# Nanobody mutations at the surface of glycine cleavage system H protein

The target is the bacterial glycine cleavage system H protein: MAKRPADARYLPTHEWGRLEKDGTVTVGITDFAVDQLNDLTFVDFRKEKGDKIEKGESFGEIESVKAVSDMYCPVSGTVLAVNSDVSANDFEALKKDAFGKGWLLKIKPSNPKELDSAKSLADYEKQLASEAH

The starting nanobody, numbered sequentially along its chain: QVQLVESGGALVQPGGSLRLSCAASGFTSGIGNGRWYRQAPGKEREWVAGIRSYRNRKSYEDSVEGRFTISRDDARNTVYLQMNSLKPEDTAVYYCAANEKPDKGITEIYWGQGTQVTVSS

Here is the predicted structure of the unmutated complex.
């Protein structure tokens, strides 16, 4: 059973964003992206704490043995944190808990309503069903 | 058809230099990230150096840092590895690996067939 949270919003490129109670946005990649990449080997974060980021901007690249992907941010704002375990190439939390301990960025959003243009869980799962055949 | 072809491997004496080339063909948007790996007899393939499209960031395995330099020529779709101060322990088949600049989503990493470097007196 998928553990994808209904309170997150989803990009077609397999990132998720969740507006937290304190007004921050947590960003990561989905369990689907982790599975498609498979044997994760490397991540290159292009952002660090204090940096500005725009909606749709790549915040880094993630690699496996056979594939690489940019990772896109669903909101504009200021980077509050980058996951230190992931930036040190420790992918265990990402593999086991993509929507919790496997987070990638924490953002102070300039406009949290930007998340509304991302997919609901239901729409994201429709996309995944069509991609899987 | 995407193809990566390494060249420049040779027999050299310890302390010598070689320049390896990796020519990519079949990429429509050019090389994204380039990488060199090597595999010595009886050992697993290991990463040696990488160069990223983003700001041309370069990285190296500790044992080659200061001796090897990765570079790229985007006009020729080619990645290079300049190897100086070669040691017998550098003897291996050297493999290029690269991905095309991503259009969107996940992008495959392609591998060359390798070029032999032998460092022996």
């Amino acid at each position: 059973m998928a553990k994808r949270p209904a309170d997150a919003r989803y990009l077609p490129t397999h990132e998720w964003g969740r507006l937290e109670k304190d007004g921050t946005v947590t960003v990561g990649i989905t369990d689907f992206a982790v599975d498609q990449l498979n044997d994760l080997t490397f991540v290159d974060f292009r952002k660090e704490k204090g940096d500005k980021i725009e909606k749709g901007e790549s915040f880094g690249e993630i690699e496996s043995v056979k594939a690489v992907s940019d990772m896109y941010c669903p909101v504009s704002g200021t980077v509050l944190a980058v996951n230190s375990d992931v930036s040190a190439n420790d992918f265990e939390a990402l593999k086991k808990d993509a929507f919790g301990k496997g987070w990638l960025l924490k953002i102070k959003p300039s406009n949290p309503k930007e998340l509304d243009s991302a997919k609901s869980l239901a729409d994201y799962e429709k996309q995944l069903a069509s991609e899987a055949h | 058809q995407v193809q990566l072809v390494e060249s420049g491997g040779a027999l050299v004496q310890p302390g010598g230099s070689l320049r390896l080339s990796c020519a990519a063909s079949g990429f429509t948007s050019g090389i994204g990230n380039g990488r060199w790996y090597r595999q010595a007899p009886g050992k697993e393939r290991e990463w040696v150096a990488g160069i990223r499209s983003y700001r041309n960031r370069k990285s190296y395995e500790d044992s080659v840092e200061g001796r090897f330099t990765i570079s790229r020529d985007d006009a020729r779709n080619t990645v290079y590895l300049q190897m100086n101060s070669l040691k017998p322990e550098d003897t291996a088949v050297y493999y290029c690996a690269a991905n095309e600049k991503p259009d969107k989503g996940i992008t495959e990493i392609y591998w060359g067939q390798g070029t032999q470097v032998t460092v022996s007196s």

Every structure and binding outcome here is a computed prediction rather than a measurement.

## The binder's loops and the target's strands

Mutant 1. The reference, meaning the best design so far, is initially the starting nanobody. Its Asn33 in CDR1 hydrogen-bonds to target Glu61, and Gly105 in CDR3 grazes target Val68, Ser69 and Asp70. True or false: glutamine in place of Asn33, with serine in place of Gly105, would boost affinity.

Prediction: False; expected affinity drops sharply. No reliable bound arrangement emerges. Either larger side chain might crowd the interface, but their effects cannot be separated.

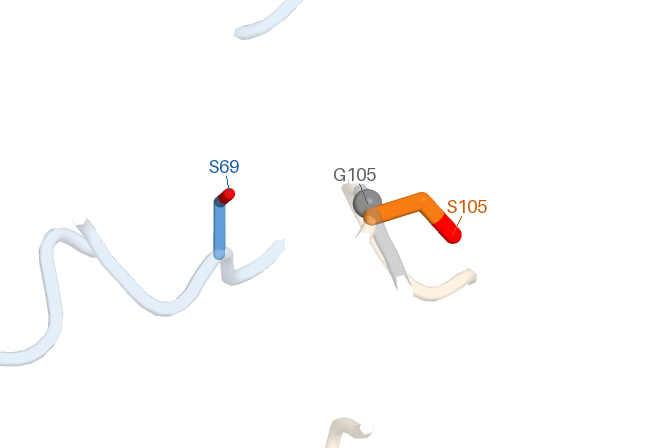
Serine in place of Gly105 beside target Ser69, with the old residue gray, the new one orange and the target blue. Here and below, any dashes link polar atoms that lie close in one sampled model; the description keeps to bonds found in a majority of the models.

Mutant 2. Binder Asn56 in CDR2 has no lasting target contact, while Ile106 in CDR3 rests against target Gln36 and Leu37. How does glycine in place of Asn56, with proline in place of Ile106, affect binding?

Prediction: Negative. Gly56 makes no lasting contact either, and Pro106 lies against target Ser69 instead. Altered packing or backbone flexibility could be responsible, through either mutation.

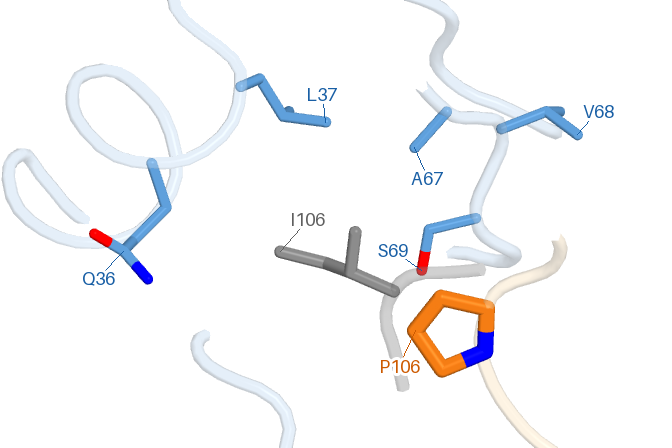
Proline in place of Ile106, with target Gln36, Leu37 and Ser69.

Mutant 3. Binder Asn33 hydrogen-bonds to the acidic target residue Glu61. Does a mutant with arginine in place of Asn33 bind more tightly than the reference?

Prediction: No, far less tightly, with no convincing modelled complex. Despite its complementary charge, arginine may simply be too long here, as glutamine may be in mutant 1.

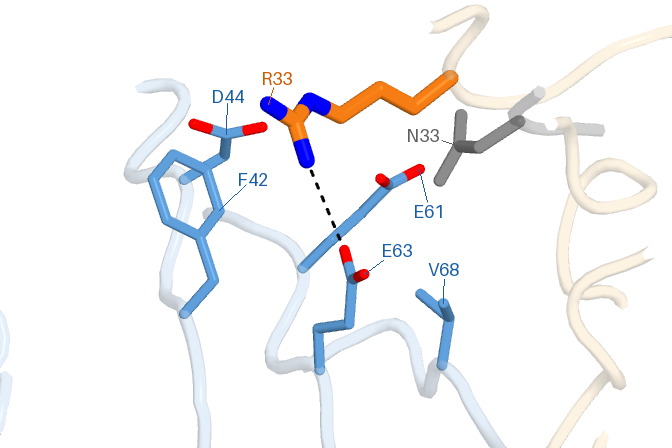
Arginine in place of Asn33, with target Asp44, Glu61 and Glu63.

Mutant 4. Binder Pro102 in CDR3 only brushes target Asp70. Would arginine in place of Pro102 be worth keeping?

Prediction: Yes, computed binding improves, and this mutant becomes the reference. Arg102 has no steady partner in this model, although binder Trp111 gains a hydrogen bond to the backbone of target Val65. A positive charge may suit the acidic neighborhood, but no direct contact at position 102 explains the gain.

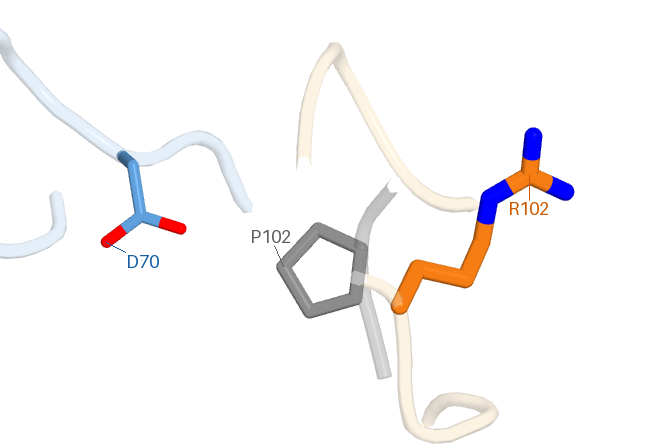
Arginine in place of Pro102, near target Asp70.

## CDR3 around target Val68

Mutant 5. Binder Ile109 forms a backbone-to-backbone hydrogen bond with target Lys66 and nestles against target Lys66, Ala67 and Val68. True or false: valine in place of Ile109 would raise affinity.

Prediction: False; modelled affinity goes down. Val109 keeps the hydrogen bond but no longer reaches Val68. Elsewhere, binder Tyr37 gains contact with target Thr41, while binder Ile106 loses target Gln36. Valine is one carbon smaller and probably fills this site less completely.

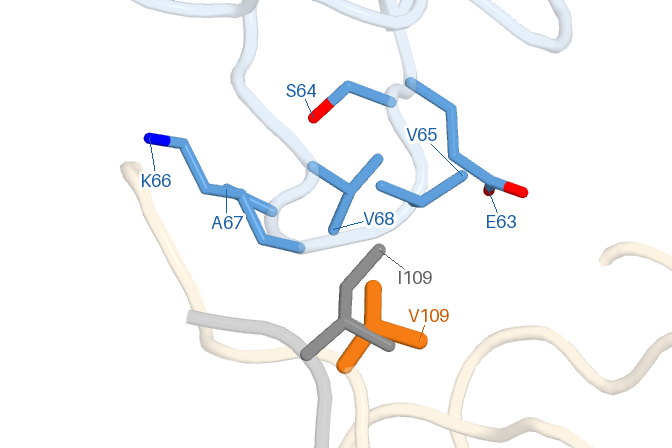
Valine in place of Ile109, with target Lys66, Ala67 and Val68.

Mutant 6. Binder Asn99 sits against target Val68. What is the effect of tyrosine in place of Asn99 on binding?

Prediction: Negative, and strongly so. Tyr99 still touches Val68 and adds packing and a hydrogen bond with target Glu61, but the binder shifts. Its Asn33, Arg35 and Tyr37 gain contacts, while salt bridges break between binder Arg52 and target Glu61 and Glu63, and between binder Arg57 and target Asp44. Accommodating the ring apparently costs more in charge pairing than the new contacts return.

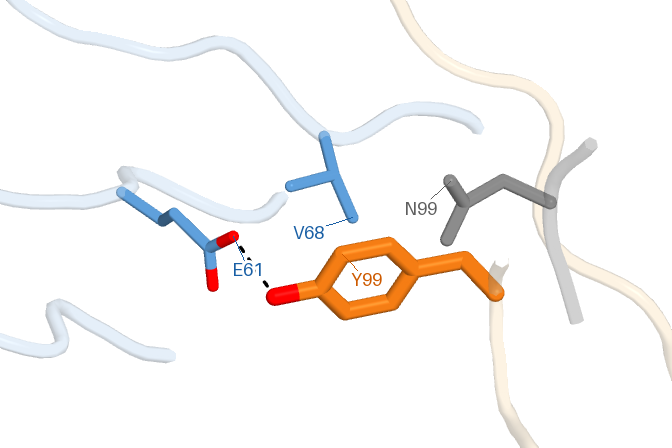
Tyrosine in place of Asn99, with target Glu61 and Val68.

## The acidic patch and the neighboring strand

Mutant 7. Binder Arg57 in CDR2 forms a salt bridge with target Asp44 and a hydrogen bond to the backbone of target Phe45. Does phenylalanine in place of Arg57 give tighter binding than the reference?

Prediction: No, expected binding is much weaker, and the binder cannot be placed with confidence. Phenylalanine offers neither a charge nor a side-chain hydrogen-bond donor, so it presumably forfeits both interactions.

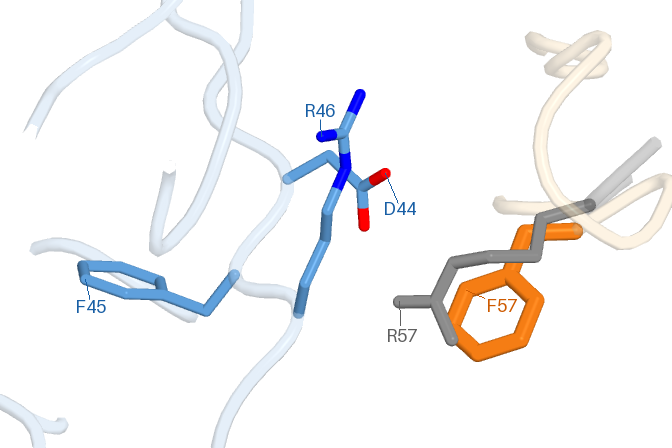
Phenylalanine in place of Arg57, with target Asp44, Phe45 and Arg46.

Mutant 8. Binder Arg35 in CDR1 forms a salt bridge with target Glu63, and Thr107 in CDR3 hydrogen-bonds backbone to backbone with target Val68. Would tryptophan in place of Arg35, with tyrosine in place of Thr107, be worth adopting?

Prediction: No, computed binding declines steeply, and no dependable complex forms. The pair removes a positive charge and introduces two bulky rings. Lost attraction and crowding are both plausible, and neither mutation can be singled out.

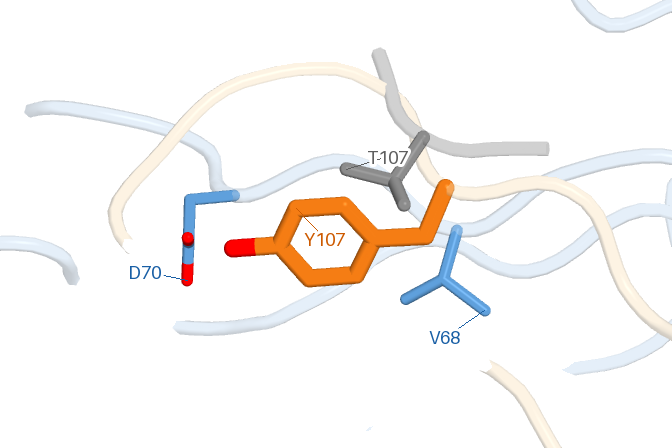
Tyrosine in place of Thr107, with target Val68 and Asp70.

Mutant 9. Binder Arg57 engages target Asp44 and Phe45, while Lys104 in CDR3 skims target Tyr72. True or false: lysine in place of Arg57, with glycine in place of Lys104, would boost affinity.

Prediction: True, expected affinity goes up, and both mutations enter the reference. Lys57 preserves the salt bridge and hydrogen bond, and Gly104 lightly touches target Asp70 and Tyr72. The backbone of binder Gly105 gains a hydrogen bond to Tyr72, binder Tyr37 meets target Thr41, and binder Ile106 trades target Gln36 for Ala67. Glycine may let CDR3 settle along the strand, though either mutation could supply the benefit.

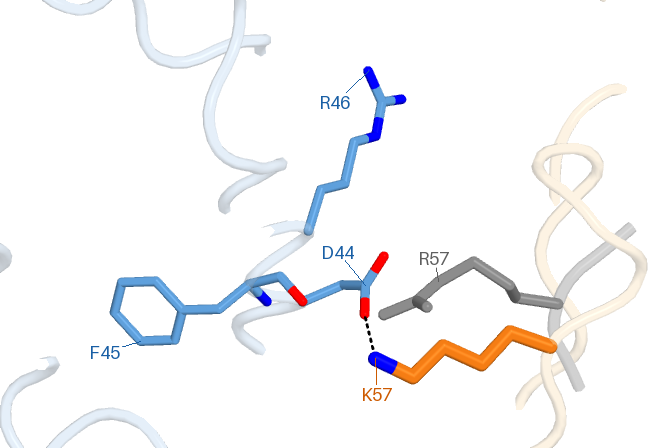
Lysine in place of Arg57, with target Asp44, Phe45 and Arg46.

Mutant 10. Binder Thr107 shares a backbone hydrogen bond with target Val68. What does alanine in place of Thr107 do to binding?

Prediction: Positive, so Ala107 joins the reference. The hydrogen bond persists, as it needs only backbone atoms. A smaller side chain may fit more easily, but the unchanged contacts leave the improvement unexplained.

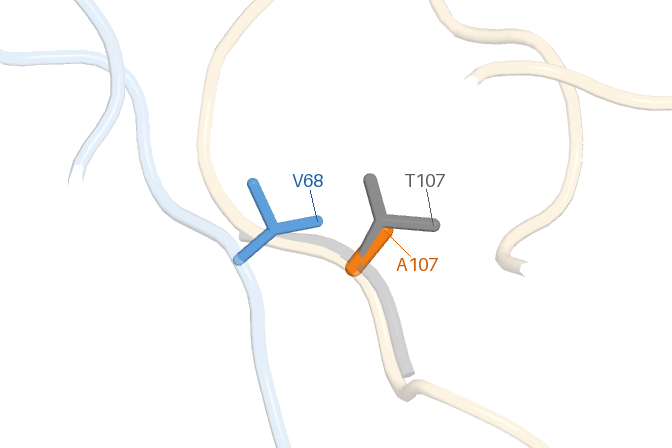
Alanine in place of Thr107, beside target Val68.

Mutant 11. Binder Arg52 in CDR2 lies against target Phe42 and Asp44 and forms salt bridges with target Glu61 and Glu63. Binder Gly104 grazes target Asp70 and Tyr72. Does lysine in place of Arg52, with histidine in place of Gly104, tighten binding?

Prediction: No, modelled binding is far weaker. Lys52 keeps Asp44 and Glu61 but loses Phe42 and Glu63, while His104 makes the same glancing contacts as glycine. Binder Tyr37 loses a hydrogen bond to target Thr41 and binder Ser59 leaves Phe42, although binder Ile109 gains Glu63. Arginine's broad, flat tip probably spans both glutamates better than lysine's amine, but histidine may share the blame.

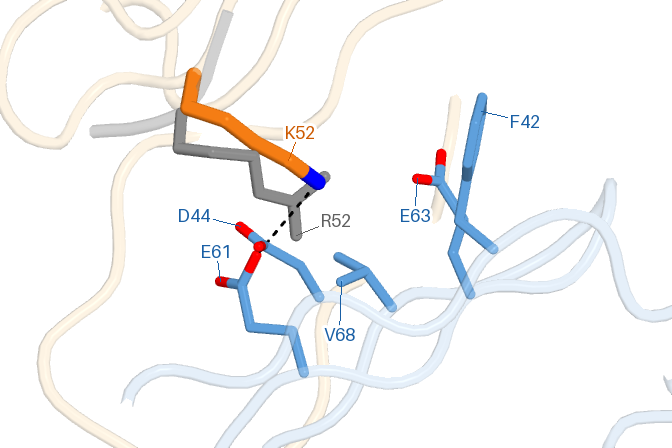
Lysine in place of Arg52, with target Phe42, Asp44, Glu61 and Glu63.

## Along CDR3 and across to target Phe42

Mutant 12. Binder Lys101 in CDR3 has no persistent contact with the target. Would alanine in place of Lys101 be worth keeping?

Prediction: Not especially; computed binding barely changes, and the reference retains lysine. Ala101 also lacks a steady partner, suggesting that this side chain contributes little.

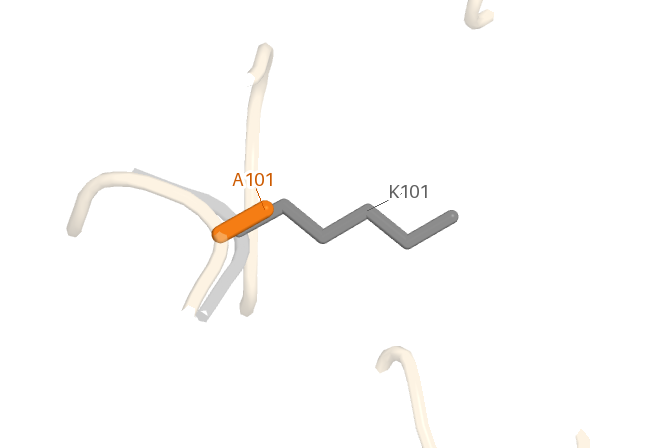
Alanine in place of Lys101, with no target residue near enough to draw.

Mutant 13. Binder Asn99 touches target Val68, and binder Ile109 covers target Lys66 through Val68, hydrogen-bonding to the Lys66 backbone. True or false: tyrosine in place of Asn99, with threonine in place of Ile109, would increase affinity.

Prediction: False; expected affinity falls a long way, with no trustworthy bound arrangement. Tyrosine alone is already unfavorable in mutant 6. The smaller, polar threonine may weaken packing too, but its share is unknown.

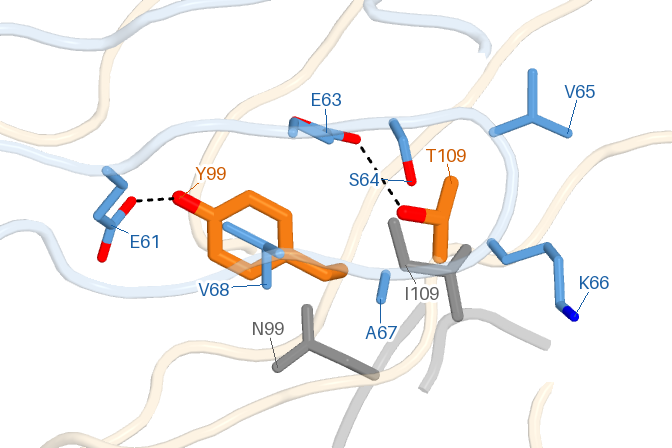
Tyrosine in place of Asn99 and threonine in place of Ile109, with target Glu61 and Glu63 through Val68.

Mutant 14. In the current reference, binder Arg102 forms salt bridges with target Glu61 and Asp70. What is the effect of alanine in place of Arg102?

Prediction: Negative, by a wide margin. Ala102 has no stable contact, and hydrogen bonds disappear between binder Gly105 and target Asp70, and between binder Tyr37 and target Thr41. Arginine likely both complements the acidic surface and holds CDR3 where its backbone can pair with the target.

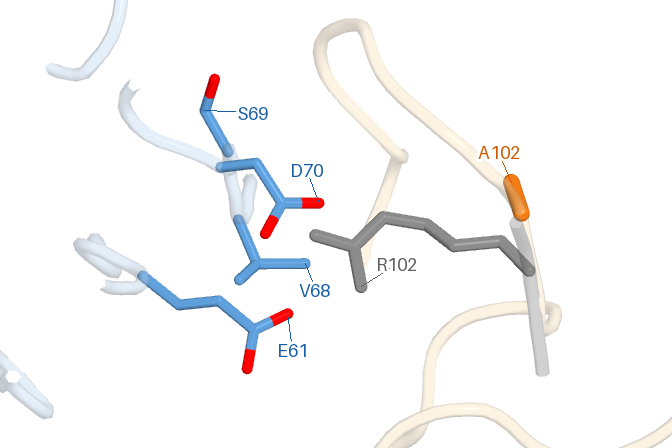
Alanine in place of Arg102, with target Glu61, Val68, Ser69 and Asp70.

Mutant 15. Binder Ser59 in CDR2 rests on target Phe42, and binder Asn99 on target Val68. Does a mutant with isoleucine in place of Ser59 and valine in place of Asn99 bind more tightly than the reference?

Prediction: No, much less tightly. Ile59 touches target Phe42 and Asp44, and Val99 keeps Val68. Binder Arg52 gains a salt bridge with Asp44 but loses Phe42 and its bridge to target Glu63. Binder Arg35 and Tyr37 add contacts with Glu63, while binder Ile106 loses target Ala67. Disturbing Arg52 may be the main cost, though either mutation could cause it.

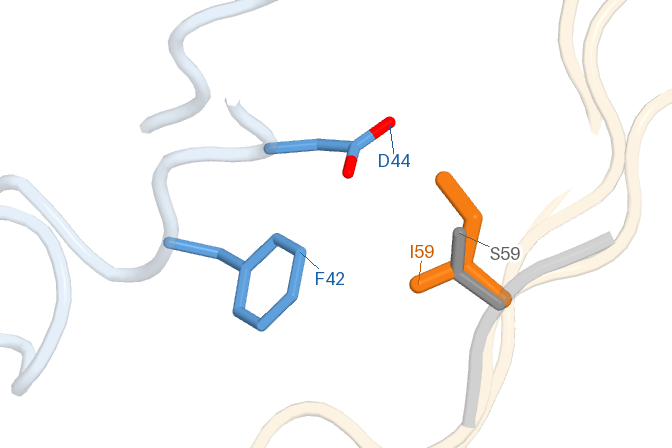
Isoleucine in place of Ser59, with target Phe42 and Asp44 and the old binder superimposed on the new pose.

## The whole interface

The best design is mutant 10, which carries Lys57, Arg102, Gly104 and Ala107 and is predicted to bind far better than the starting nanobody: QVQLVESGGALVQPGGSLRLSCAASGFTSGIGNGRWYRQAPGKEREWVAGIRSYRNKKSYEDSVEGRFTISRDDARNTVYLQMNSLKPEDTAVYYCAANEKRDGGIAEIYWGQGTQVTVSS

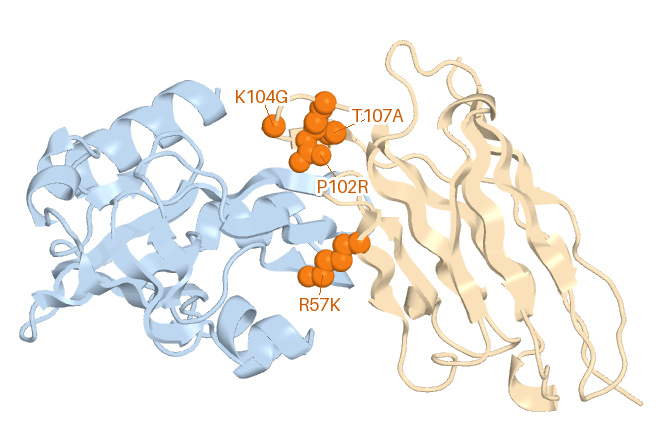
The final complex, with the target pale blue, the binder pale orange and side chains that differ from the start as orange spheres.

The predictions favor positive charges placed precisely against the target's acidic surface. Binder Arg35 pairs with target Glu63, Arg52 with target Glu61 and Glu63, Lys57 with target Asp44, and Arg102 with target Glu61 and Asp70. Either lysine or arginine makes the bridge at position 57, whereas position 52 appears to prefer arginine.

They also favor a CDR3 that lies along the target's strand, with binder Gly105, Ala107 and Ile109 bonding backbone to backbone with target Asp70, Val68 and Lys66, respectively. Alanine is preferred to threonine at 107 and isoleucine to valine at 109, while glycine at 104 is supported only alongside Lys57. Aromatic framework residues complete the interface: Tyr37 on target Thr41, Trp47 on target Phe42 and Trp111 on target Val65.

The models argue for keeping compact asparagines at binder positions 33 and 99. They discourage adding bulk there, removing paired charges, or gaining new contacts at the expense of Arg52's hold on both glutamates.